Designing a minibinder against an adenine methyltransferase

A methionine flanked by glycines stands out at this site, in a loop that continues into a tyrosine and a tryptophan. The target is an adenine methyltransferase, or possibly one domain of it, and the binder is a 68-residue protein with three helices. All structures and binding effects here are computed, and none has been checked by experiment.

Target sequence: MPFPKKKYQIIYADPAWTFRTYSSKGQKRSAIRHYNTLSINDICNLPISDISDDNCTLFLWAIDTMLPEAFRVIEEWGFTYKTVGFTWVKQNINSDGYFTGMGYWTRCNPEQCLLATKGKPKRISKSVKQLVISKRQEHSKKPDIIRDNIVELCGDKTRIELFARQRVDGWDSWGDEI

Starting binder: QLSEQQKEFNKQLEEDMDFLKEQFRQSKKEGLKETAEEFFIREVREQGEEIDEDVLKKLEKFKKEVGE

A model of the two together, with the target as the first chain:
């Protein structure tokens, strides 16, 4: 799917990370390829410069075990990492308390949305909070409120969601699941 | 040839099979509509690991043990 021929001031992405385990022999089988997605090199090679404005803010969901790789992606896309923009703490749907995932070493819960910039984009609201506590949803779907928080933080700017699972008013969308 | 990280992950995945079964059953009680396959694959991908032959073997065992 080609990227839109348009420049965006906000890019929001939740790639399906498949990292570190590259048994070339195992990847020849069709069942394995069915479940594997983009490699880190494939993600790095996306032509983000074709769609990023000279002043652009990037919001990138990352997996805790792949933070070093996420920082490489940010750099390869031409951005400078600034901070964790949002930390999503997952609540149980129908019971009190917080979700407990399998994790690695520790049982996991939060997910991190990294914030990076290109050029000199401006913060509009000074009051947007990093912490987002909400109920988990199917298929690792991220909270819809993040899009509203991004717009509050950065302003009503041209914006695209990469790897989108749905179309949302005010956002252009790119991804295999729309 | 598996990396040391993949070997460690595969060992933890084997040790965590009972945890995953309980988590899957709890997710159904909470109304999540993932199949056993979708649940298991998501848990593996959230650790940044590829779906290799060992993971696929464990997936089939998981599906059988949860009745899918």
């Amino acid at each position: 799917m080609p990227f839109p021929k348009k420049k965006y001031q906000i890019i929001y992405a939740d790639p399906a990370w498949t990292f570190r385990t590259y048994s070339s022999k195992g990847q020849k089988r069709s069942a394995i390829r069915h479940y594997n997605t983009l490699s880190i090199n494939d993600i790095c090679n996306l032509p983000i410069s074709d769609i990023s404005d000279d002043n652009c803010t990037l919001f990138l969901w990352a997996i805790d075990t792949m933070l070093p790789e996420a920082f490489r992606v940010i750099e390869e896309w031409g951005f400078t990492y600034k901070t964790v923009g949002f930390t999503w703490v997952k609540q149980n749907i129908n019971s009190d308390g917080y979700f407990t995932g399998m994790g690695y070493w520790t049982r996991c819960n939060p997910e991190q949305c990294l914030l990076a910039t290109k050029g000199k984009p401006k913060r509009i609201s000074k009051s947007v909070k990093q912490l987002v506590i909400s109920k988990r949803q199917e298929h690792s779907k991220k909270p819809d409120i993040i899009r509203d928080n991004i717009v509050e933080l950065c302003g009503d700017k041209t914006r695209i969601e990469l790897f989108a699972r749905q179309r949302v008013d005010g956002w252009d969308s790119w991804g295999d699941e729309i | 040839q598996l990396s040391e990280q993949q070997k460690e992950f595969n060992k933890q995945l084997e040790e965590d099979m009972d945890f995953l079964k309980e988590q899957f059953r709890q997710s159904k009680k909470e109304g999540l509509k993932e199949t056993a396959e979708e649940f298991f694959i998501r848990e593996v991908r959230e650790q940044g690991e590829e779906i290799d032959e060992d993971v696929l073997k464990k997936l089939e065992k998981f599906k059988k043990e949860v009745g899918e």

Each trial mutates the template, meaning the best design so far, and is compared with it. Residues belong to the binder unless marked as the target's.

1. What happens with F19->E and L32->E? In helix 1, F19 lies against target T100, G101, M102 and R107, while loop residue L32 rests on target I93, Q137 and E138. Result: The pair is predicted to be strongly deleterious, and the template stays. The variant has no reliable pose. Both mutations put a charge where a nonpolar side chain sat, which probably costs packing.

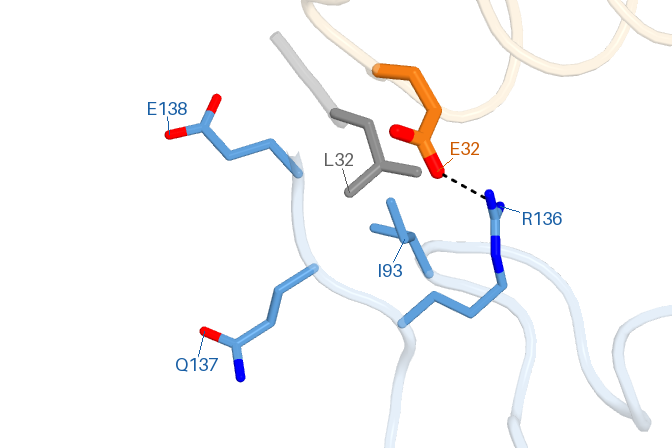
L32->E near target I93, R136, Q137 and E138, with the old side chain gray, the new one orange and target residues blue. Only one of the repeated predictions is pictured each time, with dashes for its possible hydrogen bonds; some don't hold up in repeat predictions, and the text doesn't count them.

2. How do L13->H and E50->K fare? L13 in helix 1 touches target M102, and loop residue E50 only grazes target F19, T21, S23 and Q27. Result: They are predicted to diminish binding and are dropped. The binder cannot be placed with confidence. Polar histidine may be a poorer partner for methionine than leucine is, though the charge reversal could also contribute.

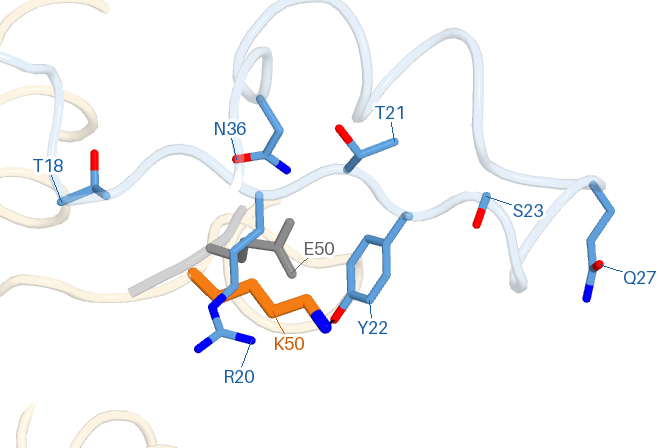
E50->K beside target T18, R20, T21, Y22, S23, Q27 and N36.

3. What follows from F19->M with I51->V? F19 covers target T100 to M102 and R107, whereas loop residue I51 brushes target I32. Result: This combination is predicted to be deleterious and is set aside. Its pose is uncertain. Methionine is nonpolar but flexible, so position 19 may need the broad, rigid face of a ring.

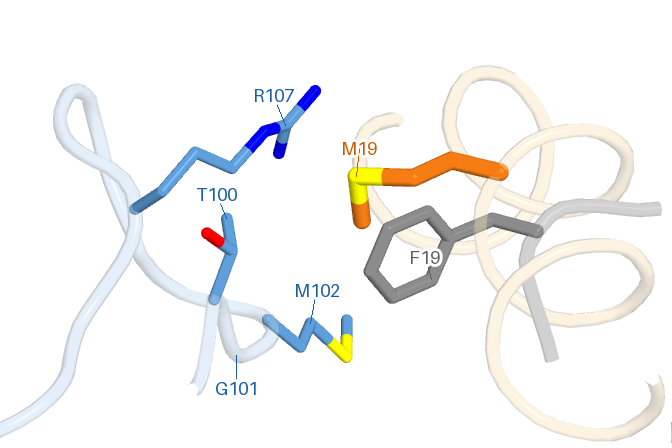
F19->M against target T100, G101, M102 and R107.

4. What do the loop mutations E34->D and E49->Q do? E34 hydrogen-bonds to the backbone of target H139, and E49 scarcely reaches target F19. Result: They are predicted to boost binding, and both enter the template. D34 keeps the backbone bond, adds one to the side chain of target H139, and nestles against target E138 and H139. Q49 only skims target T18. Elsewhere, S27 gains a hydrogen bond to target R136 and E30 to target S95, while K33 loses its backbone bond to target E138. The shorter acid may fit this loop more closely, although neither mutation is tested alone.

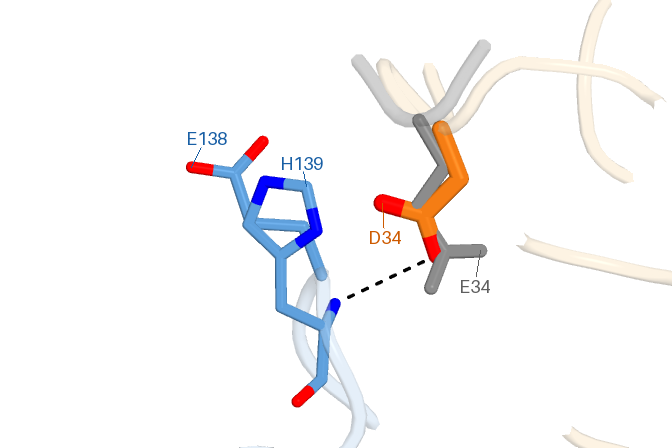
E34->D next to target E138 and H139.

5. What is the effect of E30->I and E37->R? In helix 1, E30 hydrogen-bonds to target S95 and the backbone of target I93 and N94. In helix 2, E37 touches and hydrogen-bonds to target Y35. Result: A large loss of binding is predicted, so neither is kept. No dependable pose emerges. Isoleucine has no side-chain oxygen to accept hydrogen bonds, a plausible cost at position 30.

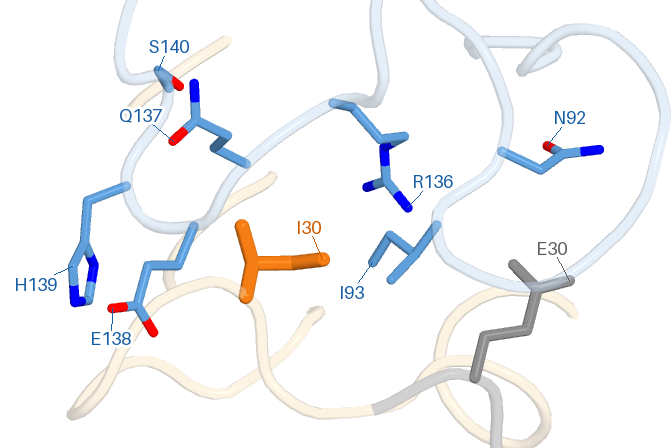
E30->I, laid onto the template's pose, among target N92, I93 and R136 to S140.

6. How does the design respond to R45->L and K63->V? R45 in helix 2 lies against target T18 and Y35 and hydrogen-bonds to the latter's backbone. K63 in helix 3 has no lasting target contact. Result: The pair is predicted to be beneficial and becomes part of the template. The binder shifts, with L45 meeting target I32 and Y35, V63 meeting target I32, and I41 reaching target A31. E38 gains a hydrogen bond to target H139, while E37 leaves target Y35. Nonpolar side chains gathered around target I32 probably outweigh the lost bonds.

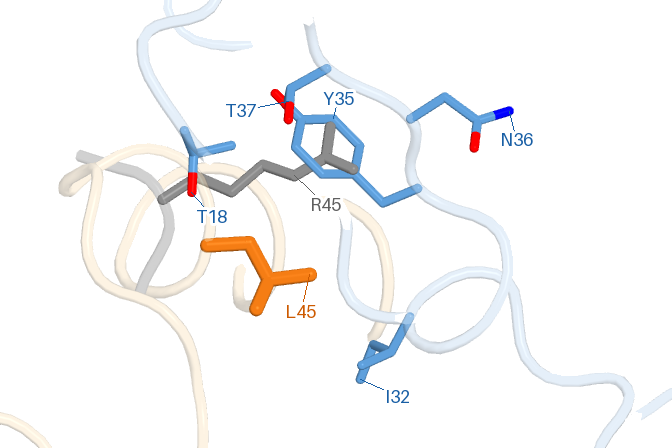
R45->L near target T18, I32, Y35, N36 and T37.

7. What comes of Q23->Y and D34->L? Q23 in helix 1 hydrogen-bonds to the backbone of target T100, and D34 contacts target E138 and bonds to target H139. Result: These mutations are predicted to diminish binding, leaving the template unchanged. Y23 settles against target F99, but L34 finds no stable partner. The pose moves, and S27 and E30 lose hydrogen bonds too. The new aromatic contact apparently cannot repay these polar losses.

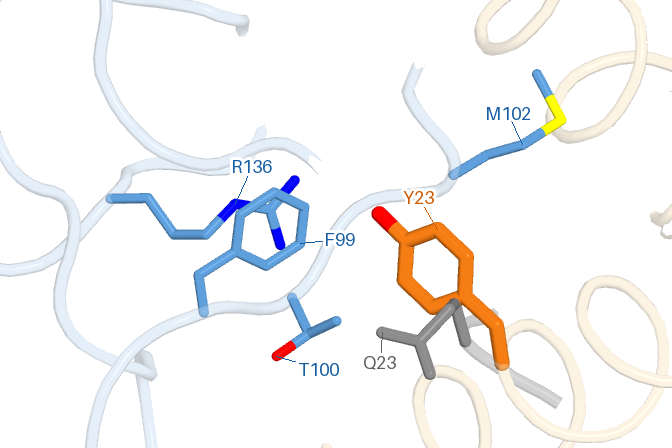
Q23->Y beside target F99, T100, M102 and R136.

8. What about Q12->L together with E60->D? Q12 in helix 1 touches target Y104 and hydrogen-bonds to the backbone of target G103 and W105. E60 in helix 3 hydrogen-bonds to target S30 and forms a salt bridge with target R33. Result: The prediction is strongly deleterious, and both are discarded. L12 still touches target Y104 but cannot make the backbone bonds, and D60 pairs with target R29 instead. The amide at 12 and the longer reach at 60 may both matter.

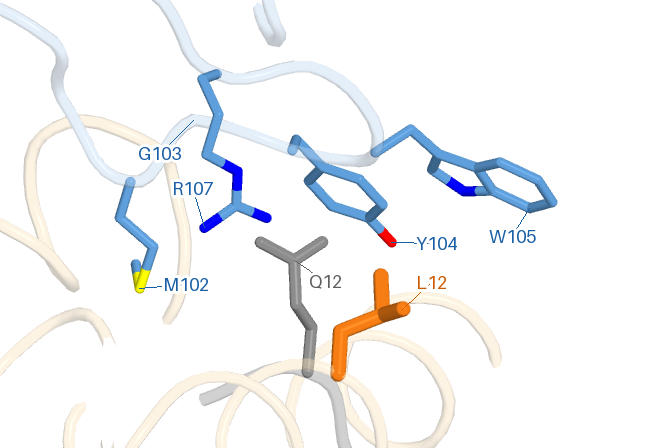
Q12->L by target M102, G103, Y104, W105 and R107.

9. Where do L32->K and L59->I lead? L32 rests on target I93, and L59 in helix 3 on target I32. Result: Binding is predicted to diminish, so the template stands. In a shifted pose, K32 sits near the like charge of target R136, and I59 loses steady contact. As in trial 1, a charge seems a poor replacement for L32, though the change in side-chain shape at 59 may share the blame.

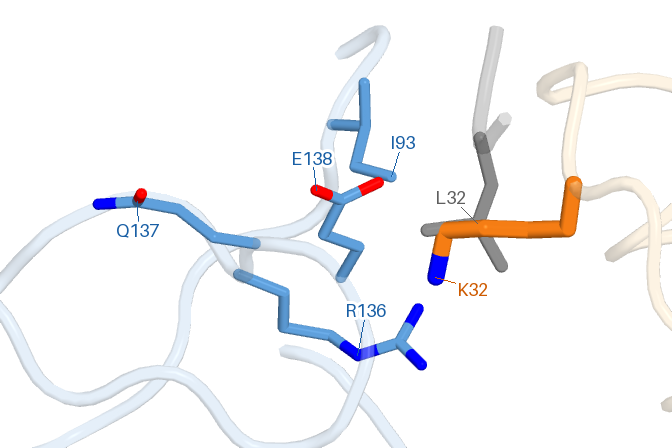
L32->K near target I93, R136, Q137 and E138.

10. How do F19->V and L56->S turn out? F19 spans target T100 to M102 and R107, and L56 in helix 3 leans on target R33. Result: They are predicted to be highly deleterious and are not retained. V19 barely reaches target R107, and S56 merely grazes target Y22. Both side chains are probably too small to cover the vacated surfaces. Glutamate, methionine and valine at 19 all appear in poorer designs, although always with a second mutation.

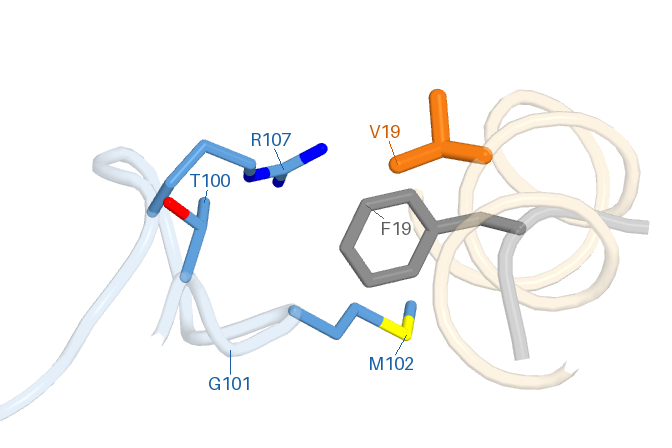
F19->V facing target T100, G101, M102 and R107.

11. What do E37->M and E60->K bring? E37 now only brushes target S30 and A31, while E60 bonds to target S30 and R33. Result: The pair is predicted to diminish binding and goes no further. M37 reaches target I32, but L45 loses its contact there. K60 has no steady partner, and the salt bridge from E53 to target R33 also disappears. Together with trial 8, this suggests that position 60 needs both the charge and the length of glutamate.

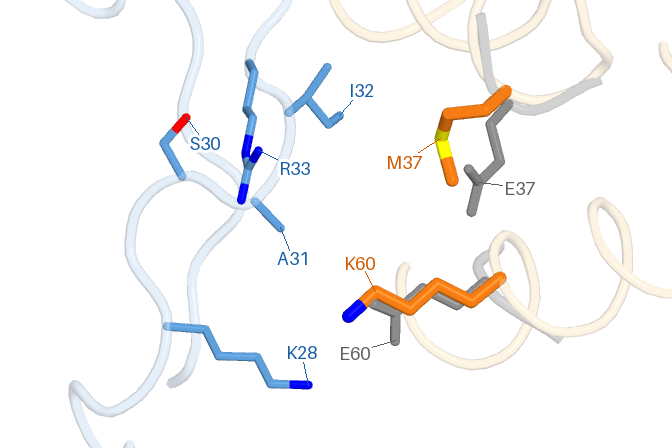
E60->K and E37->M around target K28, S30, A31, I32 and R33.

12. What happens with D16->N and E30->R? D16 in helix 1 touches target M102 and forms a salt bridge with target R107. E30 has a hydrogen-bond network with target I93, N94 and S95. Result: Binding is predicted to diminish sharply, and the template is retained. N16 keeps the methionine contact but offers target R107 only a hydrogen bond. R30 still bonds to target N94 and S95 but loses target I93. Either acid may be important, since neutral asparagine cannot form an ion pair and arginine's side chain cannot accept backbone hydrogen bonds.

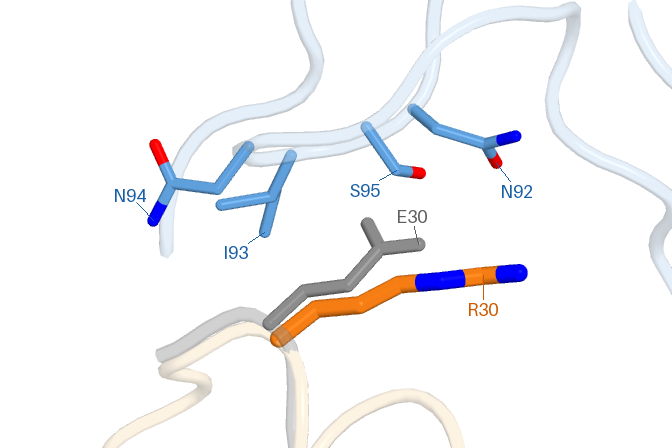
E30->R alongside target N92, I93, N94 and S95.

13. What is the outcome of S27->D and E37->Y? S27 in helix 1 hydrogen-bonds to target R136, and E37 lies at the edge of target S30 and A31. Result: These are predicted to be deleterious, and neither carries forward. D27 forms a salt bridge with target R136 and Y37 meets target I32, yet F19 and Q23 both lose target T100. The new contacts may come at the expense of helix 1's fit.

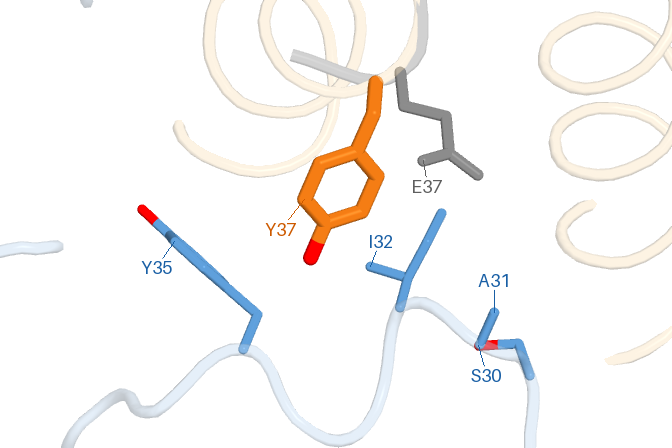
E37->Y near target S30, A31, I32 and Y35.

14. How do E46->M and Q49->E affect the design? E46 in helix 2 lies against target Y35 and hydrogen-bonds to it, while Q49 skims target T65 and M66. Result: A strongly deleterious effect is predicted, and the template holds. M46 makes only faint contact with target W17, Y35 and I63, and E49 has no regular partner. Losing the tyrosine bond is a likely cost, though Q49->E also reverses part of trial 4.

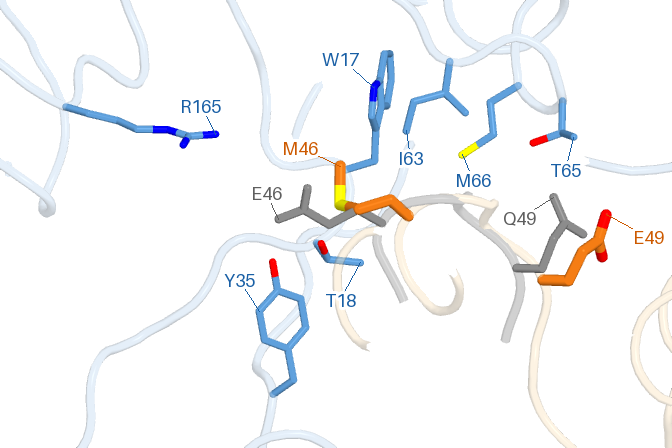
E46->M and Q49->E among target W17, T18, Y35, I63, T65, M66 and R165.

15. What does S27->D do when paired with Q49->Y? S27 bonds to target R136, and Q49 lightly touches target T65 and M66. Result: The combination is predicted to diminish binding and is left behind. D27 again forms its salt bridge, while Y49 only grazes target F19 and Y104. The binder shifts, Q5 and E8 stop packing against target Y104, and Q23 again loses its bond to target T100. That recurring loss hints that aspartate at 27 disturbs helix 1.

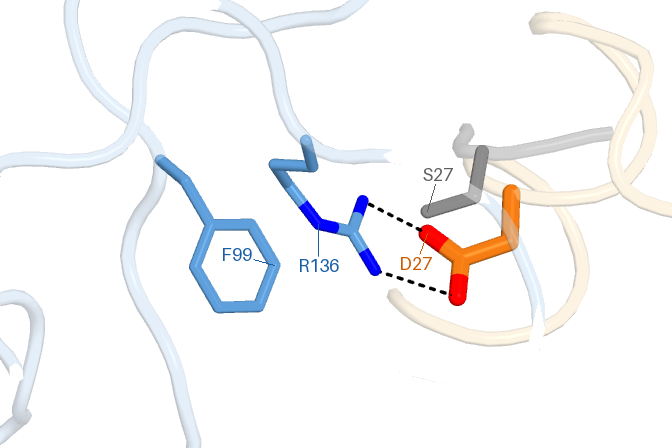
S27->D beside target F99 and R136.

16. What follows from E22->K and R42->K? E22 in helix 1 makes no consistent target contact. R42 in helix 2 touches target H139 and S140, bonds to the backbone of the former, and lies near the like charge of target R165. Result: The pair is predicted to be beneficial, and both join the template. K42 forms a salt bridge with target E111 and still touches target S140, although it sits near positively charged target K142. The new ion pair is a plausible source of the gain. K22 has no steady contact, but an indirect contribution remains possible.

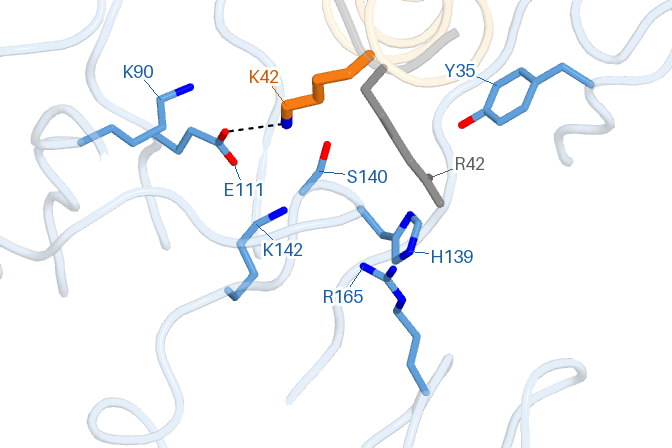
R42->K amid target Y35, K90, E111, H139, S140, K142 and R165.

The best design overall comes from trial 16 and carries E22->K, E34->D, R42->K, R45->L, E49->Q and K63->V. It is predicted to bind far better than the starting design, and its interface is modeled with confidence.

Final binder: QLSEQQKEFNKQLEEDMDFLKKQFRQSKKEGLKDTAEEFFIKEVLEQGQEIDEDVLKKLEKFVKEVGE

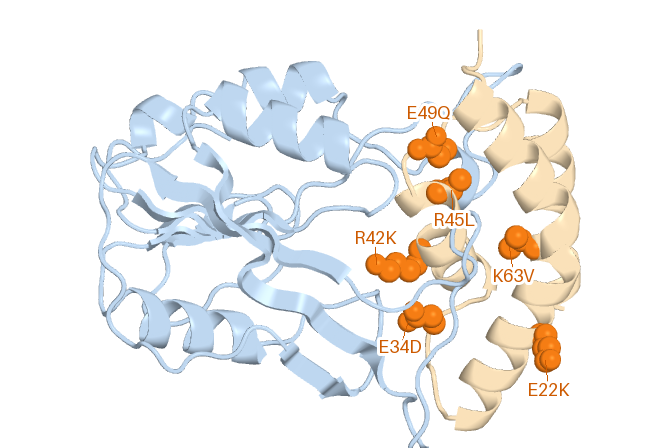
The final complex, with the target pale blue, the binder pale orange and side chains that differ from the start as orange spheres.

What does this target want from a binder? With the caution that every mutation comes in a pair, the predictions favor nonpolar cover in two main places. F9, L13, L20 and the ring of F19 surround target M102, while I41, L45, L59 and V63 gather around target I32. A nonpolar L32 also suits target I93.

Around these patches, the predictions favor polar side chains of the right length. The amides Q12 and Q23 bond to the backbone on either side of target M102, and small, neutral S27 meets target R136. Among the acids, D16 pairs with target R107, E30 with target I93 and S95, D34 with target H139, E46 with target Y35, and E60 with target S30 and R33. K42 supplies a positive partner for target E111.

The predictions argue against replacing the ring at 19, putting a charge at 32, removing or reversing those acids, and trading backbone hydrogen bonds for nonpolar bulk. They also discourage adding a salt bridge or a large side chain where it displaces existing contacts.